Designing a minibinder against an Actinomycetes regulatory protein

The starting design is a helical, 78-residue minibinder set against a regulatory protein from Actinomycetes. All structures and binding changes here are computed, with none measured at the bench.

Target: MDSPADLDTALAALTDPYDAVRLGAPEKVIDRLSGVFARHADALTRADGPDLDRVAEELERRGFTLFAAEAHAQAVRAHRDPRAARHSRTRAVALARRCQGARTPALSGLVLGELTARQRQIVTLAAAGLSNRQIAERLTLSIRTVGNHLYSAYARLGANDRGALPWLTEVPEAQPA

Starting binder: SSEKLMRLLVKRLKDSIVRLDFIYIYREFGKEVAFMFLVNQVIKNDPNVSKKESKELLKFADSPEGQEFLEKIIKALE

Backbone model:
């Protein structure tokens, strides 16, 4: 039933050029996209906040609610005008609420933005399943420092709303070894 | 068999949310952390994975065959 050709076909089917746009690296794939997805890549490459919002509106109109939220979230960072950034954030949050349970890197800035860069690294590694010891070794920190960062990060994110962690399916609780 | 374990990993990556997290973790922290993330996603979230298969998957991930397969995954996602 299973053959090497079937596995190779399944591996090849994982390729989706739009993934790179959703991860903030549109330059690698802009020539491999078409339509609104190409326009998304182009607007992101140019860091064009207003165009990203227009792309998001088209994505929403076409029923791609999650992608629309992500494009608006990227627009927040692209806008030079704080007022425009605030409008983009409002739209992104509203759309992301309609996608309850979905977590993606583009949306993490709307929720995890209060974390320091170090805290975000530690939370990401914990969510990937690394123990505090493994995290400490990888980041060249003490185990206690990792635990303290996890405690602070979870407190800032609110223990009551683990489902709001945008691109992590589960964030493990900090535990001493 | 190893092929069954490989199919469990690929099946999990068909979920675009998991796949984006895998790619992001790979770019931020390297292939070993990304592979750990993927293995844990299969163990936690695939109802067809028994406790015995979970242990086999963890062992596979540390094996030379598992590491070779990880390179194939990475190549497919580049």
């Amino acid at each position: 039933m299973d053959s090497p050709a079937d596995l190779d076909t399944a591996l090849a089917a994982l390729t989706d050029p739009y993934d790179a746009v959703r991860l903030g690296a549109p330059e690698k794939v802009i020539d491999r996209l078409s339509g609104v997805f190409a326009r998304h890549a182009d607007a992101l490459t140019r860091a064009d906040g207003p165009d990203l919002d227009r792309v998001a509106e088209e994505l929403e109109r076409r029923g791609f609610t999650l992608f629309a939220a992500e494009a608006h979230a990227q627009a927040v960072r692209a806008h030079r005008d704080p007022r425009a950034a605030r409008h983009s954030r409002t739209r992104a949050v509203a759309l992301a609420r309609r996608c309850q349970g979905a977590r993606t890197p583009a949306l993490s800035g709307l929720v995890l933005g209060e974390l320091t860069a170090r805290q975000r690294q530690i939370v990401t590694l914990a969510a990937a399943g690394l123990s505090n010891r493994q995290i400490a070794e990888r980041l060249t920190l003490s185990i206690r420092t990792v635990g303290n960062h996890l405690y602070s990060a979870y407190a800032r994110l609110g223990a009551n709303d683990r489902g709001a962690l945008p691109w992590l399916t589960e964030v493990p609780e900090a535990q001493p070894a | 068999s190893s092929e069954k374990l490989m199919r469990l990993l690929v099946k999990r990556l068909k979920d675009s949310i998991v796949r984006l997290d895998f790619i992001y973790i790979y770019r931020e922290f390297g292939k070993e952390v990304a592979f750990m993330f993927l293995v844990n996603q299969v163990i936690k979230n695939d109802p067809n994975v028994s406790k015995k298969e979970s242990k086999e998957l963890l062992k596979f991930a540390d094996s030379p065959e598992g590491q070779e397969f990880l390179e194939k995954i990475i190549k497919a996602l580049e």

The binder's first and fifth helices lay Met6, Val10, Leu13, Phe69 and Leu77 along a hydrophobic strip formed by target Leu7, Leu11 and Leu14. On its second helix, Arg19 makes salt bridges with target Asp16 and Asp19, while Leu20 nestles among target Asp19, Arg22, Leu23 and Pro105. Its third helix covers target Ala128 and Leu130. Below, residues belong to the binder unless marked as the target's.

1. All told, the Glu3Ala+Phe29Ala variant is predicted to bind much as the starting design does, so it is set aside. Glu3 only grazes the target to begin with. Ala29 gives up the ring's packing against target Gln121, Thr124 and Leu125 but keeps the backbone hydrogen bond to target Arg138, suggesting that the ring is dispensable.

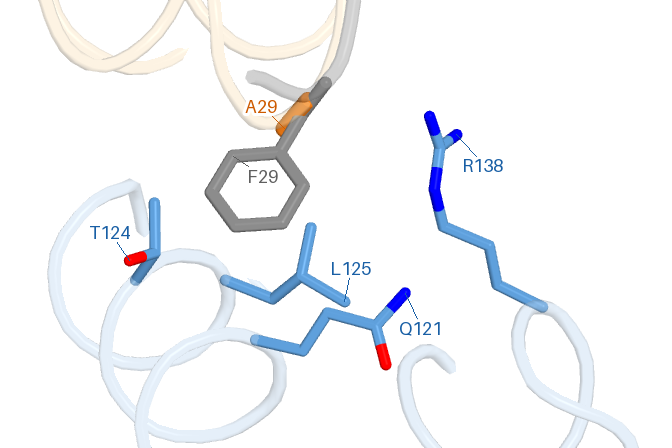
Phe29Ala, with the old side chain gray, the new one orange, and target Gln121, Thr124, Leu125 and Arg138 blue. Only one of the repeated predictions is pictured each time, with dashes for its possible hydrogen bonds; some don't hold up in repeat predictions, and the text doesn't count them.

2. Introduce Val33Tyr+Leu77Trp and what you get is a steep decline in predicted binding. In the starting design, Val33 rests against target Arg138 and Leu77 against target Leu14. Either aromatic replacement may be too bulky, but the variant cannot be placed reliably on the target, so the cause stays open.

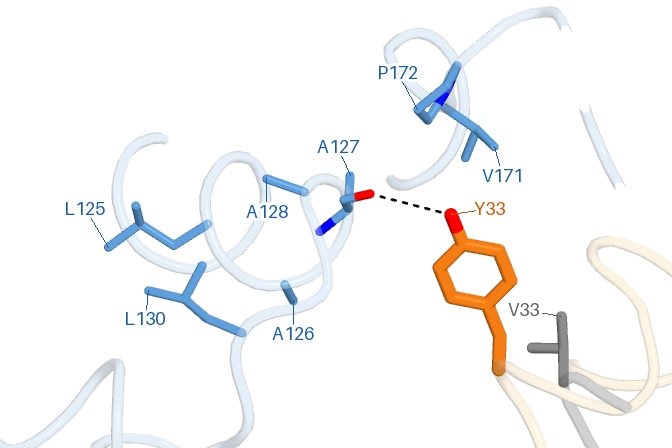
Val33Tyr near target Leu125, Ala128 and Leu130.

3. Leu13Trp+Arg19Tyr probably impairs binding severely, according to the prediction. No trustworthy complex emerges. Tyrosine lacks the charge that pairs Arg19 with target Asp16 and Asp19, and tryptophan may crowd target Leu14, where Leu13 sits. Either could be responsible.

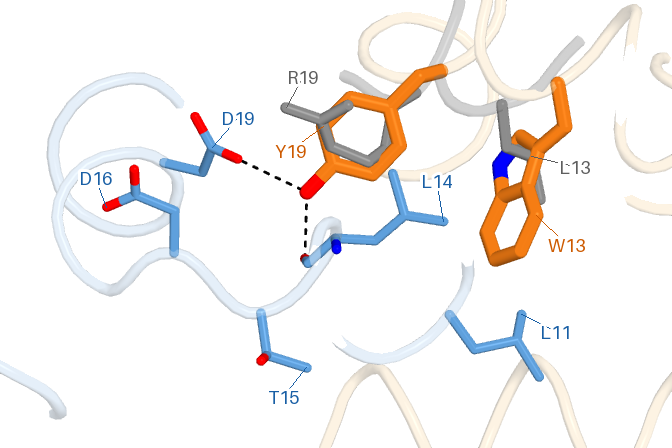
Leu13Trp+Arg19Tyr near target Leu14, Asp16 and Asp19.

4. Overall, the Arg19Gln+Tyr24Phe variant is expected to bind far more weakly than the start, and its placement is uncertain. A second setback on neutralizing Arg19 hints that its salt bridges matter. However, Tyr24, which lies against target Pro105 and Trp167, also loses its hydroxyl.

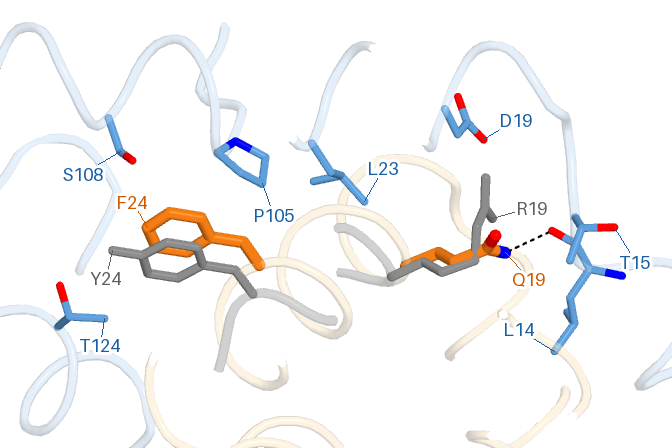
Arg19Gln+Tyr24Phe near target Asp19, Leu23 and Pro105.

5. Introduce Glu3Leu+Phe37Ser and you get an improvement in modelled binding, making this the current lead. Leu3 settles against target Asp2, Ser3 and Pro4, which glutamate only brushes, while Ser37 keeps phenylalanine's contact with target Ala128. Removing a negative charge near target Asp2 may help, as may shedding bulk at position 37; the two effects cannot be separated.

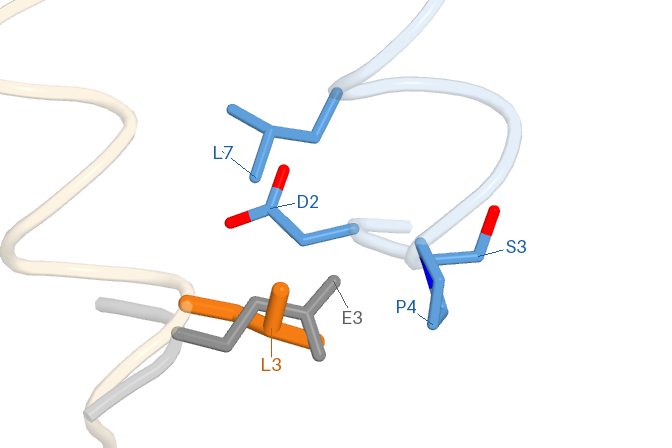
Glu3Leu beside target Asp2, Ser3 and Pro4.

6. Ser16Ala+Lys44Leu is predicted to impair binding greatly, leaving no dependable arrangement of the two proteins. In the current lead, Ser16 hydrogen-bonds to target Arg22, while Lys44 has no lasting partner despite its initial salt bridge to target Glu170. Losing the serine hydroxyl is a plausible cause, though losing lysine's charge could also matter.

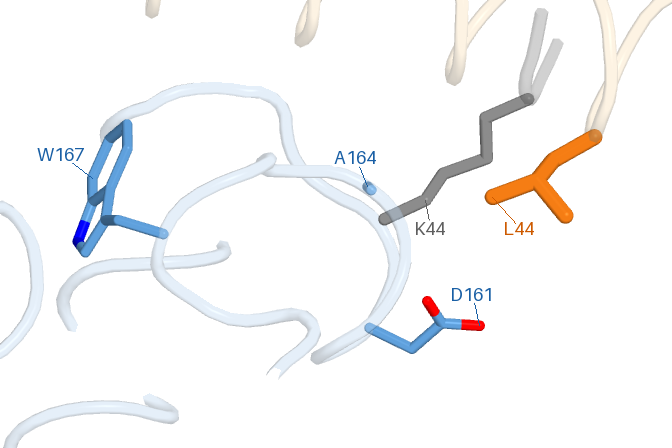
Lys44Leu near target Asp161, Ala164 and Trp167.

7. All told, the Leu20Asp+Asp21Glu variant is computed to bind far more weakly, and its contacts cannot be read with confidence. Aspartate would put a negative charge beside target Asp19 and forfeit leucine's hydrophobic packing with target Leu23 and Pro105. Glutamate lengthens an acidic side chain already touching target Leu168 and Thr169, perhaps adding strain.

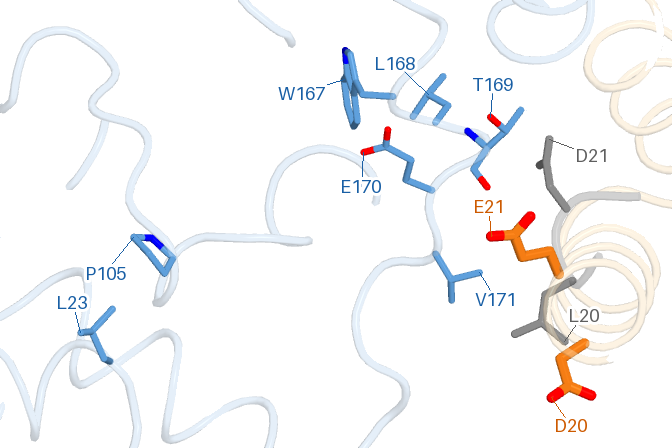
Leu20Asp+Asp21Glu near target Leu23, Pro105, Leu168 and Thr169.

8. Bring in Asp21Asn+Lys44Arg and predicted binding improves, so both join the current lead. Where Asp21 simply touches target Leu168 and Thr169, Asn21 hydrogen-bonds to the backbone of target Arg103 and Leu168, plausibly because an amide can donate hydrogen bonds and a carboxylate cannot. Arg44 bonds to the backbone of target Ala127, whereas lysine has no stable contact. Either replacement could supply the gain.

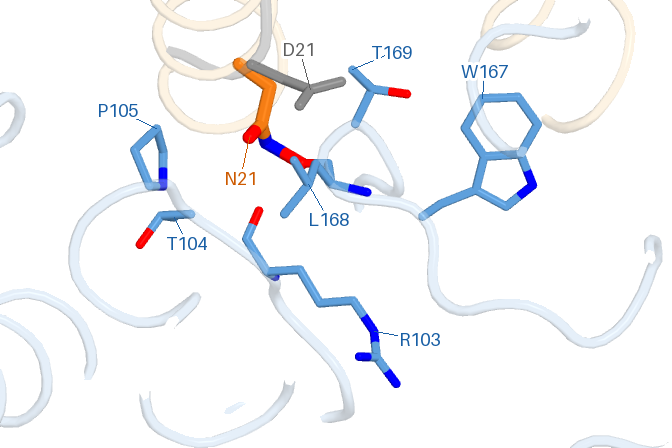
Asp21Asn among target Arg103, Pro105, Trp167 and Leu168.

9. Ile23Met probably impairs binding, going by the model. Branched Ile23 sits against target Leu23, which the more flexible methionine scarcely reaches. The bonds from Ser16 to target Arg22 and from Arg19 to target Asp16 also disappear, suggesting that isoleucine helps seat the second helix.

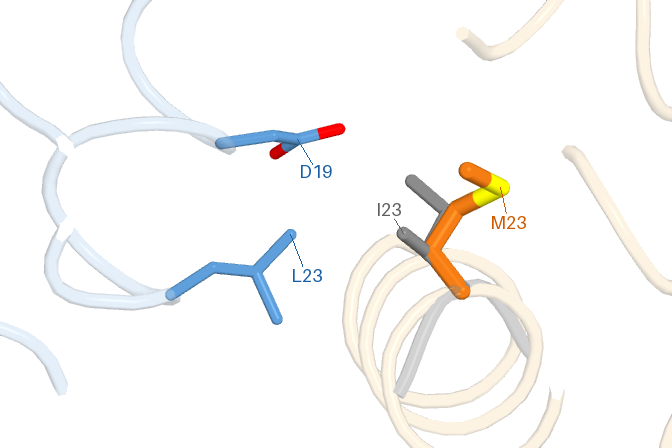
Ile23Met beside target Asp19 and Leu23.

10. On balance, the Leu20Val variant is predicted to bind more strongly and becomes the current lead. Valine retains leucine's neighbours and adds target Thr104. Nearby, Arg19 now touches target Leu14, and Ile23 regains contact with target Asp19. A shorter side chain that stays hydrophobic may let the helix settle closer.

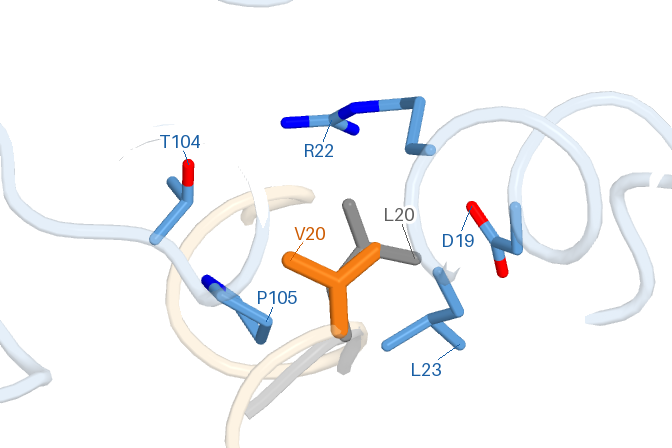
Leu20Val among target Asp19, Arg22, Leu23, Thr104 and Pro105.

11. Introduce Ile17Asn+Met36Ile and what you get is no real shift in computed binding, so the current lead stands. Asn17 trades packing against target Leu66 for a hydrogen bond to target Arg22. Ile36 still touches target Leu130 but loses methionine's reach to target Ala128 and Gly129. Gains and losses may cancel.

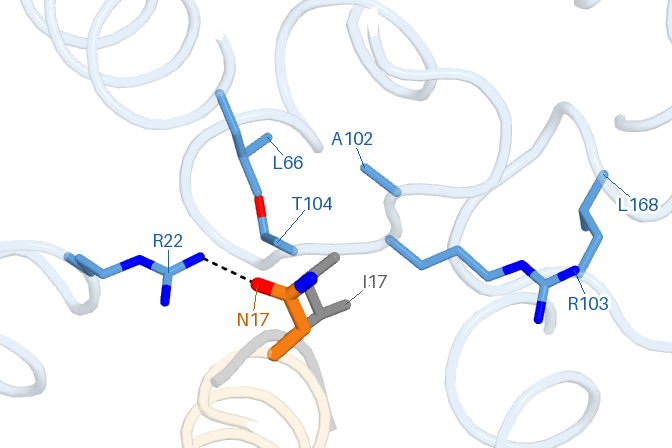
Ile17Asn near target Arg22, Leu66 and Thr104.

12. Arg7Gln probably makes no difference to modelled binding and is not kept. Arg7 forms a salt bridge with target Asp2 and a hydrogen bond to the backbone of target Met1, and glutamine holds neither. Chain ends are often mobile, which may make these contacts worth little.

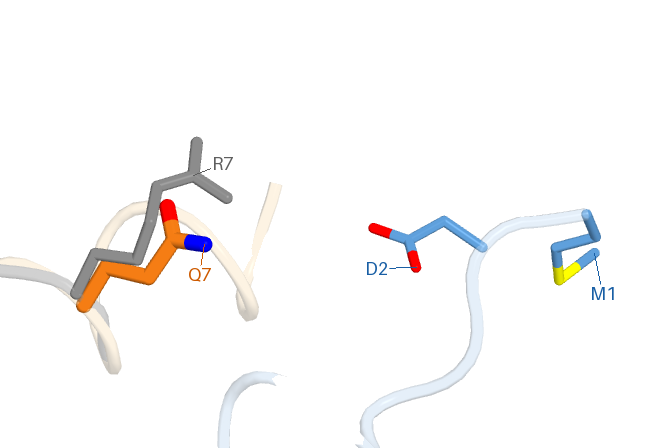
Arg7Gln beside target Met1 and Asp2.

13. All told, the Met6Ala variant is expected to bind about as well as the current lead, which stays. Alanine still touches target Leu7, so methionine's extra length appears unnecessary on this part of the hydrophobic strip.

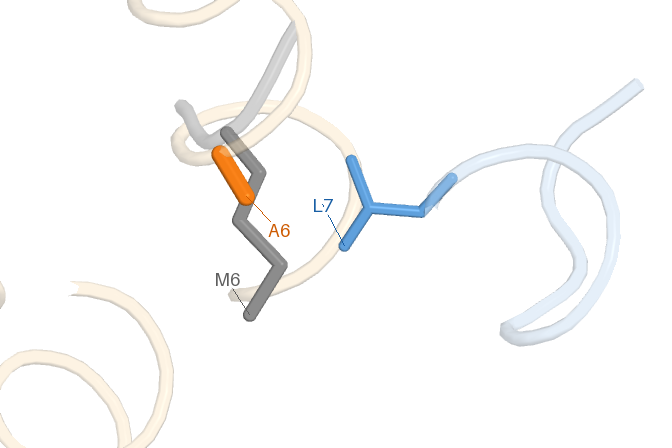
Met6Ala beside target Leu7.

14. Combine Ile17Asn+Lys72Arg and predicted binding hardly shifts; neither is carried forward. Asn17 again exchanges contact with target Leu66 for a bond to target Arg22, suggesting that this site accepts either chemistry. Arg72 reproduces lysine's salt bridge to target Asp8 and its packing against target Leu11.

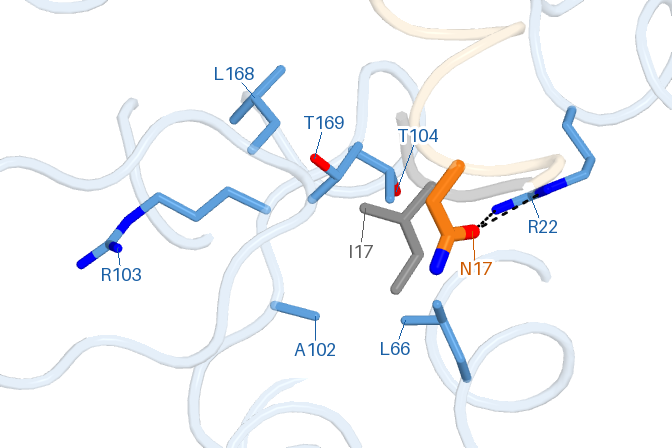
Ile17Asn with target Arg22, Leu66, Arg103 and Thr104.

15. Arg7Gln+Lys59Glu probably leaves computed binding unchanged, and the current lead remains. This time Gln7 keeps the backbone bond to target Met1, though the salt bridge is again absent. Position 59, on the fourth helix, makes no persistent target contact with either charge, which may explain its tolerance.

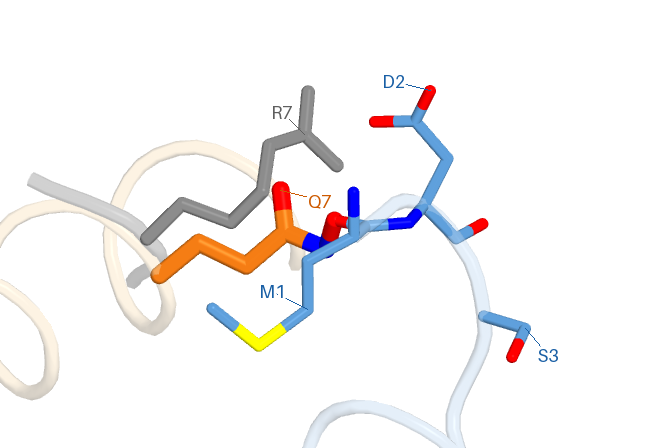
Arg7Gln near target Met1, Asp2 and Ser3.

16. Taken as a whole, the Met6Ala+Lys72Arg variant is predicted to bind no differently and is set aside. Ala6 still meets target Leu7, and Arg72 still meets target Asp8 and Leu11. Preserved partners fit the unchanged outcome.

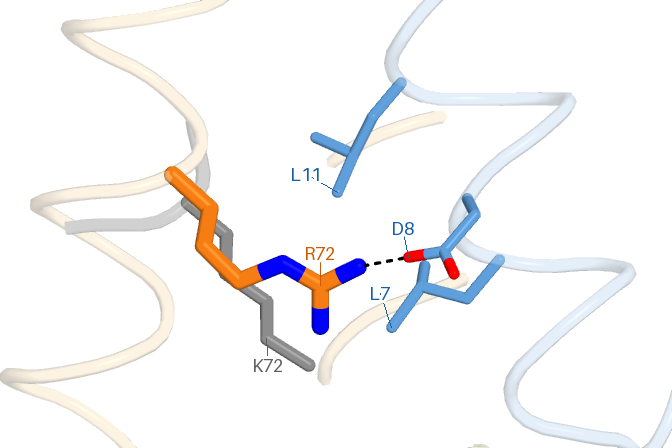
Lys72Arg near target Leu7, Asp8 and Leu11.

17. Introduce Asn21Asp+Val33Ile and you get a decline in expected binding. Returning to aspartate removes the backbone bond to target Arg103 and the packing against target Pro105 and Leu168, leaving only a glancing contact with target Trp167. Ile33 keeps target Leu130 and adds target Arg138, so position 21 seems the likelier cause, although it is not tested alone.

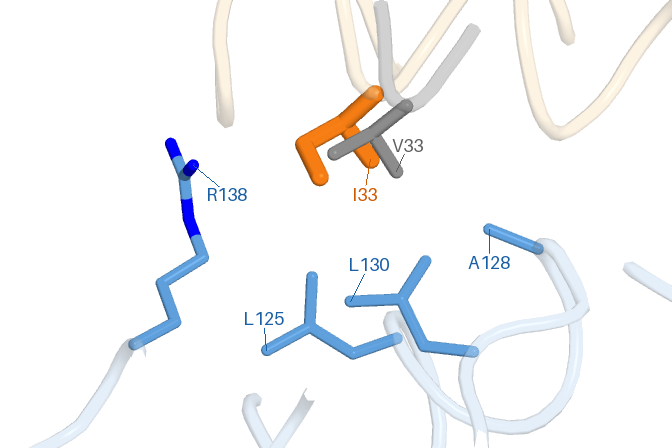
Val33Ile near target Leu125, Ala128, Leu130 and Arg138.

18. Lys72Arg alone probably makes no difference to predicted binding and is not adopted. Both side chains offer a positive tip to target Asp8 and a hydrocarbon stem to target Leu11, apparently doing the same job.

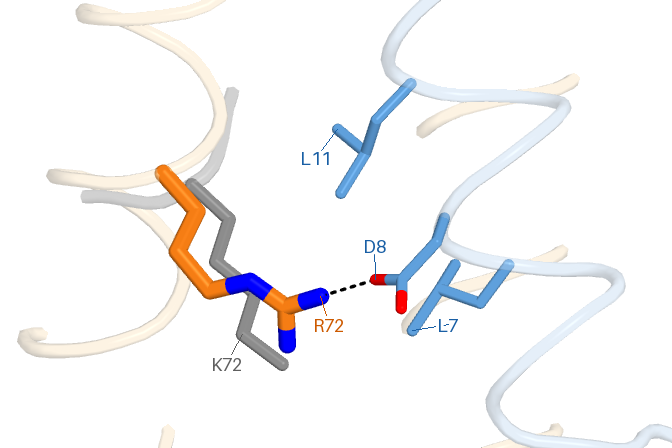
Lys72Arg beside target Asp8 and Leu11.

The best design is variant 10, carrying Glu3Leu+Leu20Val+Asp21Asn+Phe37Ser+Lys44Arg. It is predicted to bind far better than the start, with a confidently modelled interface.

Final binder: SSLKLMRLLVKRLKDSIVRVNFIYIYREFGKEVAFMSLVNQVIRNDPNVSKKESKELLKFADSPEGQEFLEKIIKALE

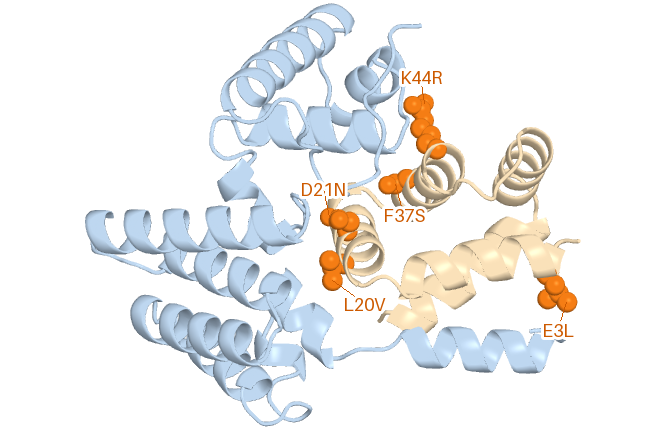
The final complex, with the target pale blue, the binder pale orange and replaced side chains as orange spheres.

The predictions favor a closely fitted second helix. Position 20 does best with compact, hydrophobic valine, and position 23 prefers isoleucine to methionine against target Leu23. Paired replacements suggest, less directly, a neutral amide at 21 for the target backbone, a positive charge at 19 for target Asp16 and Asp19, and a hydroxyl at 16 for target Arg22. Leu3, Ser37 and Arg44 accompany gains, but their individual value is unknown, and Arg44 has no steady contact in the final complex.

Around this core, the favored design keeps hydrophobic side chains along target Leu7, Leu11 and Leu14, while positions 6, 7, 17, 29, 36, 59 and 72 tolerate the replacements tried. The predictions caution against acids at 20 and 21, neutralizing Arg19, and large aromatics at 13, 33 and 77, though each of these warnings rests on paired replacements.